Scientist: How does a small protein grip a site where greasy side chains lie among acids and bases? The target is a Fido domain-containing protein from Candidatus Woesearchaeota, possibly just one domain, and the binder is an 88-residue minibinder.

Target sequence: MYNLKDLVRMNQEIGESGQLRDSSSITFALSLTKQKKSWLYELSYLIRSMLIDHPFVDGNKRTAYILCCLYFEDHQFSFQDELLVKTVHVIAKKNIQDINKIGRMILKCLMNND

Starting binder: MTREELEALAEAGRLTRSQARELARLWGREAERILREAPPDDDFERLRGFARVYRFYRIFRRSLALSGHPLSPEVRRRLQAVLGRFRV

The predicted pose of the binder on its target:
Amino acid sequence: MYNLKDLVRMNQEIGESGQLRDSSSITFALSLTKQKKSWLYELSYLIRSMLIDHPFVDGNKRTAYILCCLYFEDHQFSFQDELLVKTVHVIAKKNIQDINKIGRMILKCLMNND
Amino acid sequence: MTREELEALAEAGRLTRSQARELARLWGREAERILREAPPDDDFERLRGFARVYRFYRIFRRSLALSGHPLSPEVRRRLQAVLGRFRV
Repeated sequence: MYNLKDLVRMNQEIGESGQLRDSSSITFALSLTKQKKSWLYELSYLIRSMLIDHPFVDGNKRTAYILCCLYFEDHQFSFQDELLVKTVHVIAKKNIQDINKIGRMILKCLMNND
Repeated sequence: MTREELEALAEAGRLTRSQARELARLWGREAERILREAPPDDDFERLRGFARVYRFYRIFRRSLALSGHPLSPEVRRRLQAVLGRFRV
């Protein structure tokens, strides 16, 4: 599970400031992750916030990509890098807000052997 | 040994100290090439470029942890410059 400090560090790691333009969307998404549902539930709300509501001044897509990678690695999942890149891009470009659709798109990035 | 072979060993947690140094050297050369080139204009290609560099970063960080080799300030600065190259 990741907190706001962790997300700020991810944004800073890529050379951005870690500054939040508006924290309300990401704070709400983080509150939902405390419900201890699934990793996919948590990740879906967090990346929707980053890709649609743009809480950081800059680097929202890149930070969302990193967060996906970390969730997959934390769960020992193998994933298709090219498909994850496309997924992050499409969610942002098409303004996809349906949390269940986001979740299905994330799952498609995983290798079949998991 | 090729970069691809060293990366596979790093992902398996099987790099020796000297192999980790060689991977860091090869990664450093790739980073220099990326910094010299203009980033793509297309948003998808920019994100794709970022993802490729970030994959090298994860592998490189793991190889440093295995080797006990500290990340030099120069390599850290270059890494951050490369990660910031593909703004999207």

Colleague: It has to cover nonpolar surface without stranding charges away from water. All structures and outcomes here are computed, and no binder has been made or measured.

The binder's third helix supplies most of the starting contacts. Its F44, L47, F50, A51 and Y54 lie along a target surface that includes I14, Y65, I66, V85 and H89, while its arginines pair with nearby acids.

Scientist: What does the binder edit F86->W do to predicted binding?

Colleague: Essentially nothing, so the working design stays as it is. This loop residue only grazes the target's R62, whether as phenylalanine or tryptophan. The larger ring apparently finds no more surface to cover.

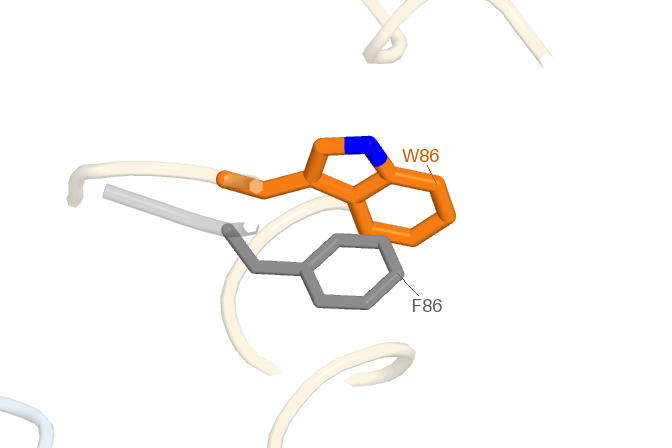
F86->W, with no target residue near enough to draw; close-ups show old side chains in gray, new ones in orange and target residues in blue. Here and below, any dashes link polar atoms that lie close in one sampled model; the text follows the consensus of the predictions, so the two can differ.

Scientist: How does F50->Y stack up against the working design?

Colleague: Behind it in the predictions, so it is dropped. Both rings sit against the target's I14, R62, Y65 and I66. The added hydroxyl may be costly to bury in these largely nonpolar surroundings. A new salt bridge from binder D43 to target K61 does not make up the difference.

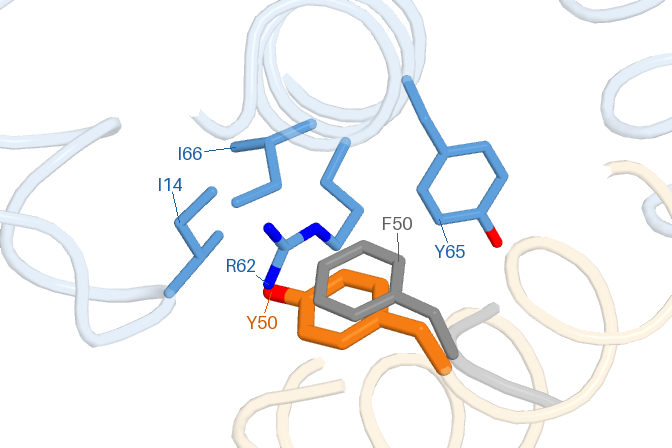
F50->Y with target residues I14, R62, Y65 and I66.

Scientist: Is the R48->K variant predicted to bind more strongly?

Colleague: No, it appears comparable and is not kept. The arginine in helix 3 forms a salt bridge with the target's E82, whereas the lysine rests on V85 instead. That charge pair seems dispensable, perhaps because water competes well for both partners.

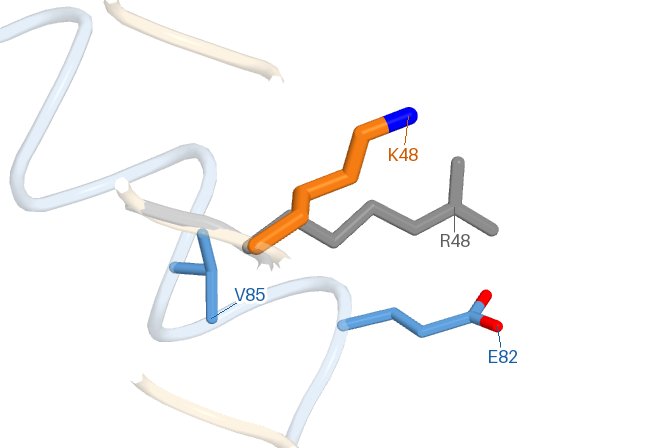
R48->K with target residues E82 and V85.

Scientist: What would you expect from L83->R?

Colleague: Probably weaker binding, so the leucine stays. From helix 5 it covers the target's I14. Arginine gives that up and hydrogen-bonds to the backbone of target E13, while binder Y57 loses its hold on E13. The new polar contacts seem poor compensation.

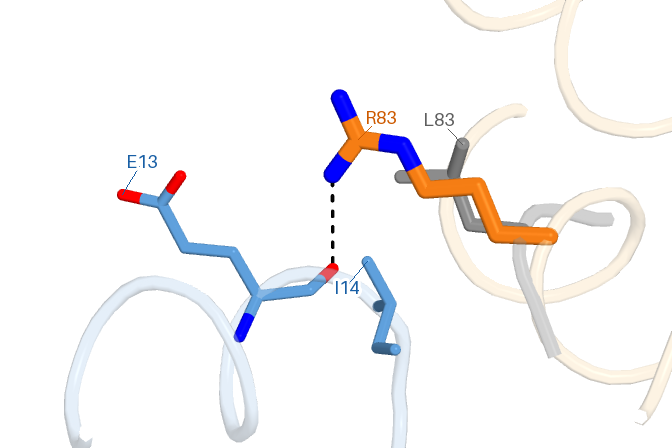
L83->R with target residues E13 and I14.

Scientist: What effect does F50->L have?

Colleague: Predicted binding weakens, and we keep phenylalanine. Of the ring's target partners, I14, R62, Y65 and I66, leucine reaches only R62. Together with the tyrosine result, this suggests the position needs both a ring's reach and a nonpolar tip.

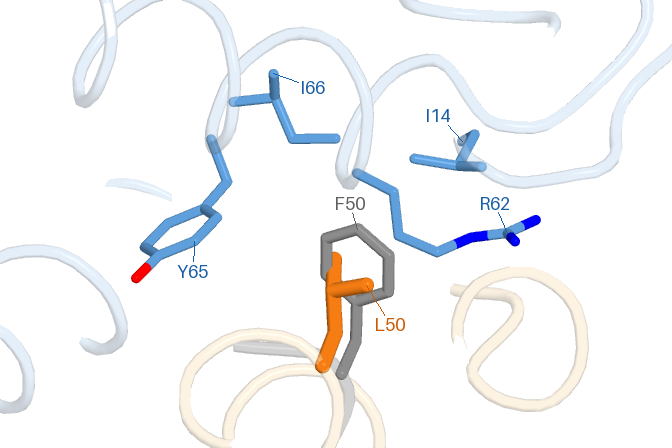
F50->L with target residues I14, R62, Y65 and I66.

Scientist: Where does F44->D stand relative to the working design?

Colleague: It is predicted to fall behind and is discarded. Near the start of helix 3, phenylalanine lies across the target's V85, K86 and H89. Aspartate hardly reaches V85 and H89, and binder L47 also loses contact with target K61 and H89. A short, charged side chain probably leaves this patch uncovered.

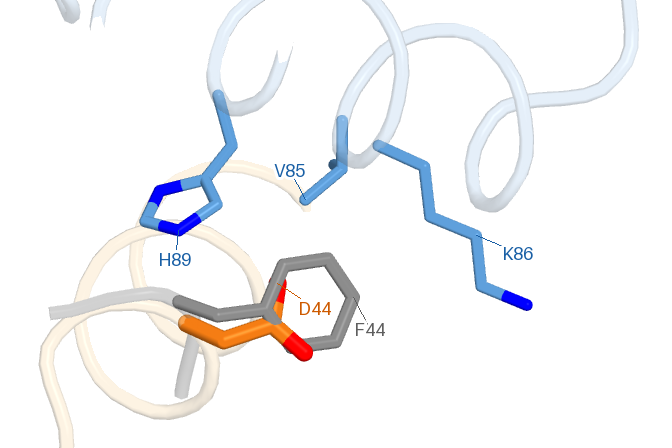
F44->D with target residues V85, K86 and H89.

Scientist: Does R46->L give stronger predicted binding?

Colleague: Yes, and it joins the working design. Neither side chain at this helix 3 position contacts the target steadily. Elsewhere, binder D43 pairs with target K61, and the backbone of binder F86 hydrogen-bonds to target R62. The effect may be indirect, though the D43 bridge also appears with both losing edits at position 50, so it is no explanation by itself.

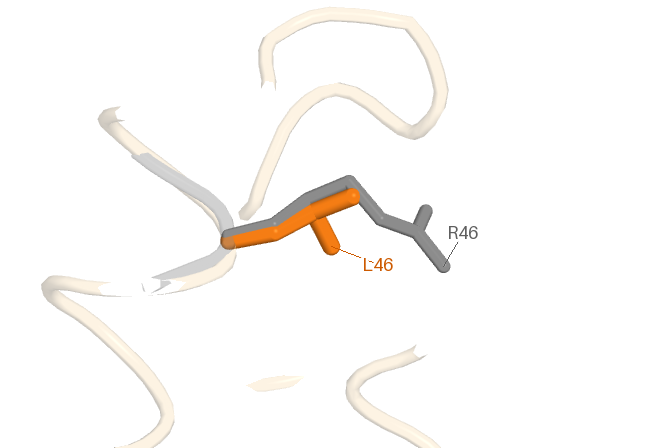
R46->L, with no target residue close enough to show.

Scientist: What is F44->M likely to do to binding?

Colleague: Probably nothing, and phenylalanine remains. Methionine keeps contact with the target's K86 and H89 while letting go of V85. Set beside aspartate, it suggests that a sizeable nonpolar side chain matters here more than an aromatic ring does.

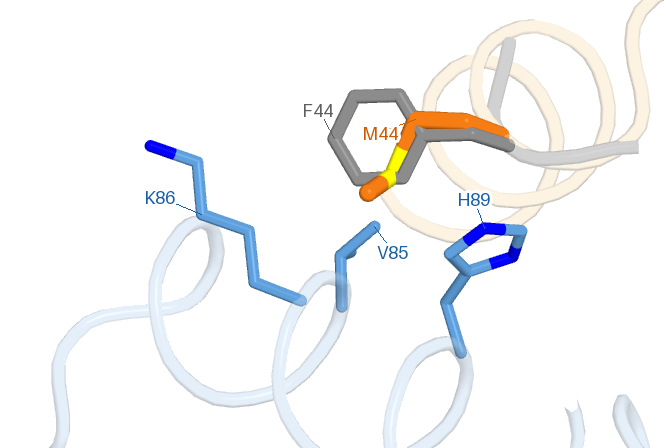
F44->M with target residues V85, K86 and H89.

Scientist: What follows from making A51->Y and Q80->Y together?

Colleague: Weaker predicted binding, so neither is kept. In helix 3, alanine touches only the target's Y65, while tyrosine also reaches D81, E82 and V85 and hydrogen-bonds to E82. At binder position 80, tyrosine still lies against target E13 but loses glutamine's hydrogen bond to its backbone. Crowding or that lost bond could be responsible, and the pair does not tell us which.

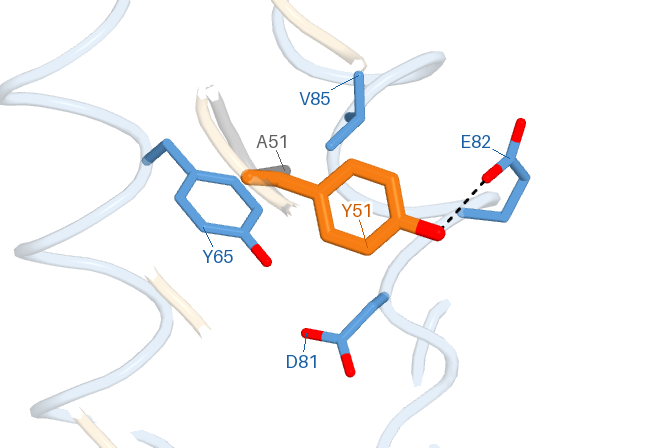
A51->Y with target residues Y65, D81, E82 and V85.

Scientist: How does F50->R compare with the working design?

Colleague: It is predicted to be far behind and is rejected. No reliable bound arrangement emerges, so I cannot describe the arginine's contacts. It would put a positive charge where the ring meets the target's I14, Y65 and I66, right beside the positive R62, which plausibly disrupts the fit.

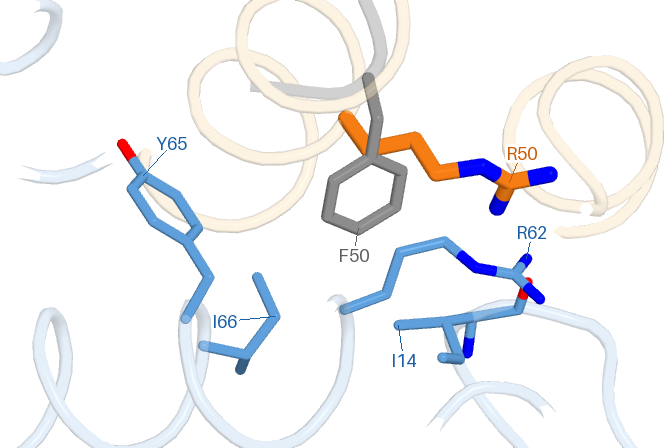
F50->R with target residues I14, R62, Y65 and I66.

Scientist: Is a variant with Y54->F and V88->Q expected to bind more tightly?

Colleague: No, it appears to bind more weakly, and both edits go. In helix 3, tyrosine touches the target's Y65 and I66, but phenylalanine keeps only I66. At the binder's tail, valine rests against target K61 and R62, which the more polar glutamine only brushes. The bonds from binder D43 and F86 vanish too. Either edit could account for the decline.

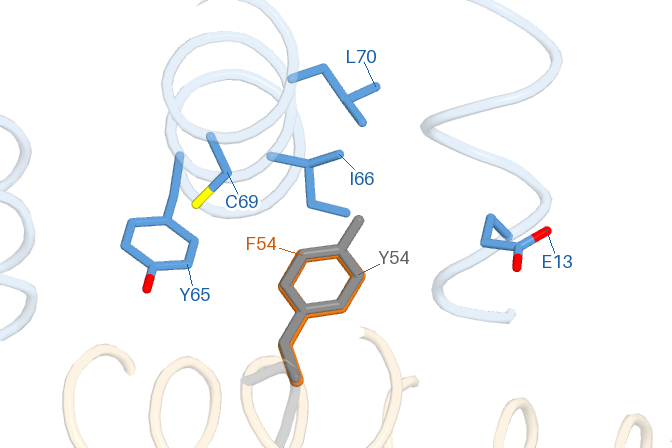
Y54->F with target residues E13, Y65, I66, C69 and L70.

Scientist: What would you anticipate from L47->K with L83->M?

Colleague: Probably much weaker binding, so both leucines stay. The prediction offers no trustworthy placement for this binder. L47 normally nestles among the target's K61, R62, V85, V88 and H89, and L83 touches target I14. I suspect the lysine, which brings charge among valines and bases, but methionine's share cannot be separated out.

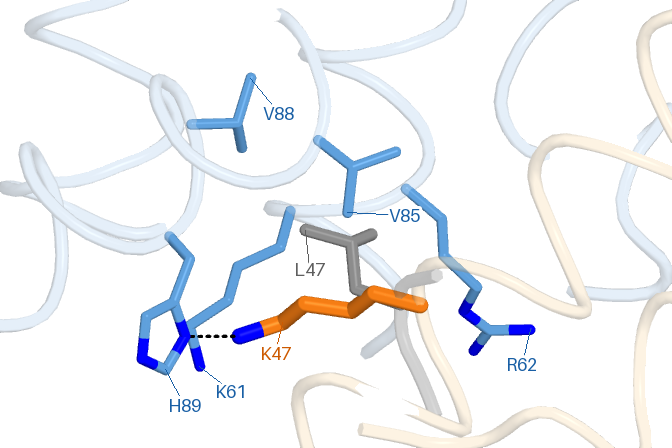
L47->K with target residues K61, R62, V85, V88 and H89.

Scientist: What do the binder edits R61->L and R87->L do?

Colleague: They leave predicted binding about the same and are not adopted. Position 61 loses its salt bridge to the target's E13, and position 87 only skims target R62 before and after. As at position 48, a charge pair can apparently go at little cost, although the edits might offset each other.

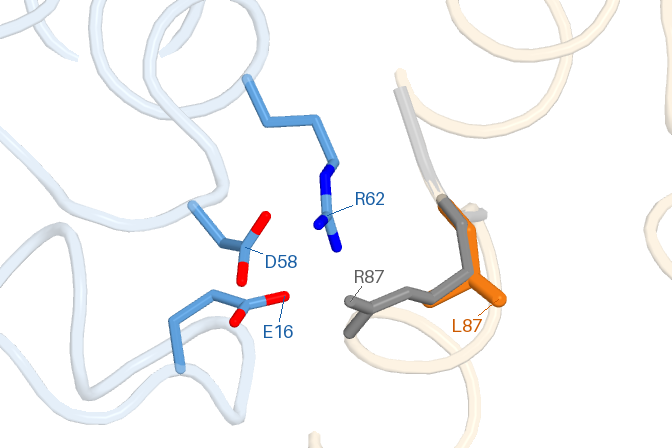
R87->L with target residues E16, D58 and R62.

Scientist: How does P39->D measure up?

Colleague: It comes out ahead in predicted binding and enters the working design. This loop position before helix 3 has no steady target contact either way. Further along, binder R58 gains contact with target F79 and a salt bridge to D81, and binder R61 switches from target E13 to E73. Binder L83 and V88 lose contact with target I14 and K61, respectively. A changed loop might reseat the helix, but that is an inference.

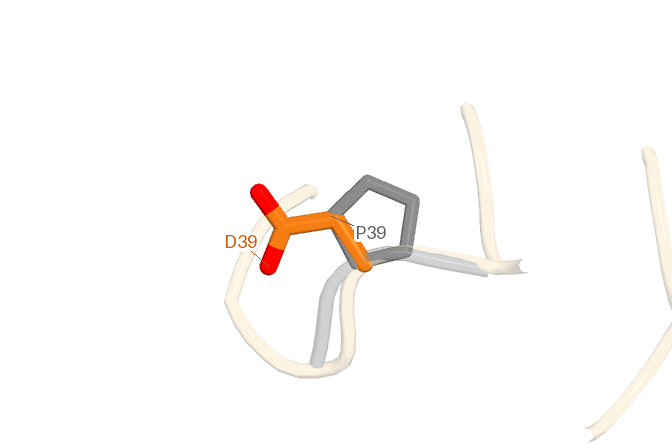
P39->D, with no target residue within drawing distance.

Scientist: Do R17->P and D41->G together strengthen predicted binding?

Colleague: No, it appears weaker, so the pair is set aside. Neither position contacts the target steadily, before or after. Binder L83 and V88 regain those contacts, but binder R58 leaves target F79 and binder R61 loses target E73. Proline lacks a backbone hydrogen-bond donor and could disturb helix 2, though its effect is not isolated.

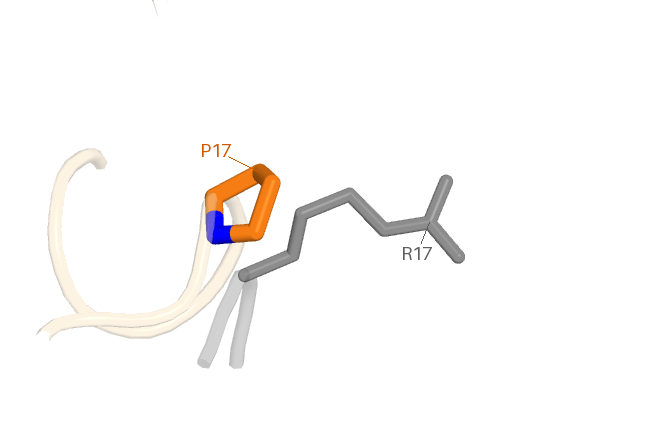
R17->P, with no target residue nearby to draw.

Scientist: What do you expect from D41->G with L64->P?

Colleague: Probably stronger binding, and both are carried forward. Neither the loop position 41 nor position 64 in helix 4 has a steady target contact with either side chain. The backbone of binder V88 gains a hydrogen bond to target R62, but the contacts explain little more. Since D41->G appears in both a losing and a winning pair, neither edit can take sole credit.

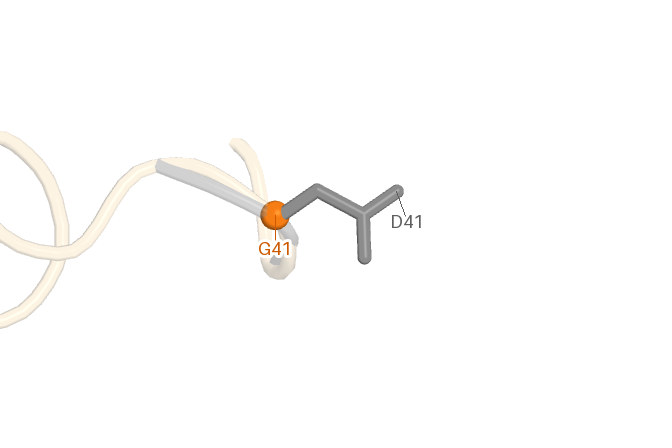
D41->G, with no target residue close enough to appear.

Scientist: Which design is best overall?

Colleague: The one carrying P39->D, D41->G, R46->L and L64->P. It is predicted to bind far better than the starting binder, with a confidently modelled interface, although none of the changed residues holds the target directly.

Final binder: MTREELEALAEAGRLTRSQARELARLWGREAERILREADPGDDFELLRGFARVYRFYRIFRRSPALSGHPLSPEVRRRLQAVLGRFRV

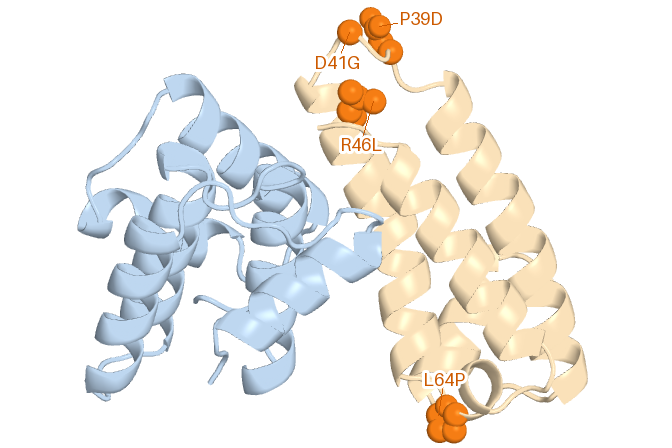
The whole final complex, with the target in pale blue, the binder in pale orange and side chains that differ from the start as orange spheres.

Scientist: So what does this target want from a binder?

Colleague: The predictions favor a helix with a nonpolar face. Binder position 50 does best as phenylalanine against the target's I14, R62, Y65 and I66. Position 44 needs a sizeable nonpolar side chain, phenylalanine or methionine, by target K86 and H89. L47, A51 and Y54 complete that face and are worth keeping, though the evidence for each comes from paired edits.

Around it, the final model pairs binder R55, R58, R61 and R62 with the target's acidic patch at E73 and D81, and binder D43 with target K61. The backbone at binder positions 83, 86 and 88 hydrogen-bonds to target R62. Individual salt bridges look more negotiable than the nonpolar core, and positions outside the interface are worth exploring.

The predictions argue against a charge, hydroxyl or smaller leucine at 50, aspartate at 44, arginine at 83 and, less certainly, lysine at 47.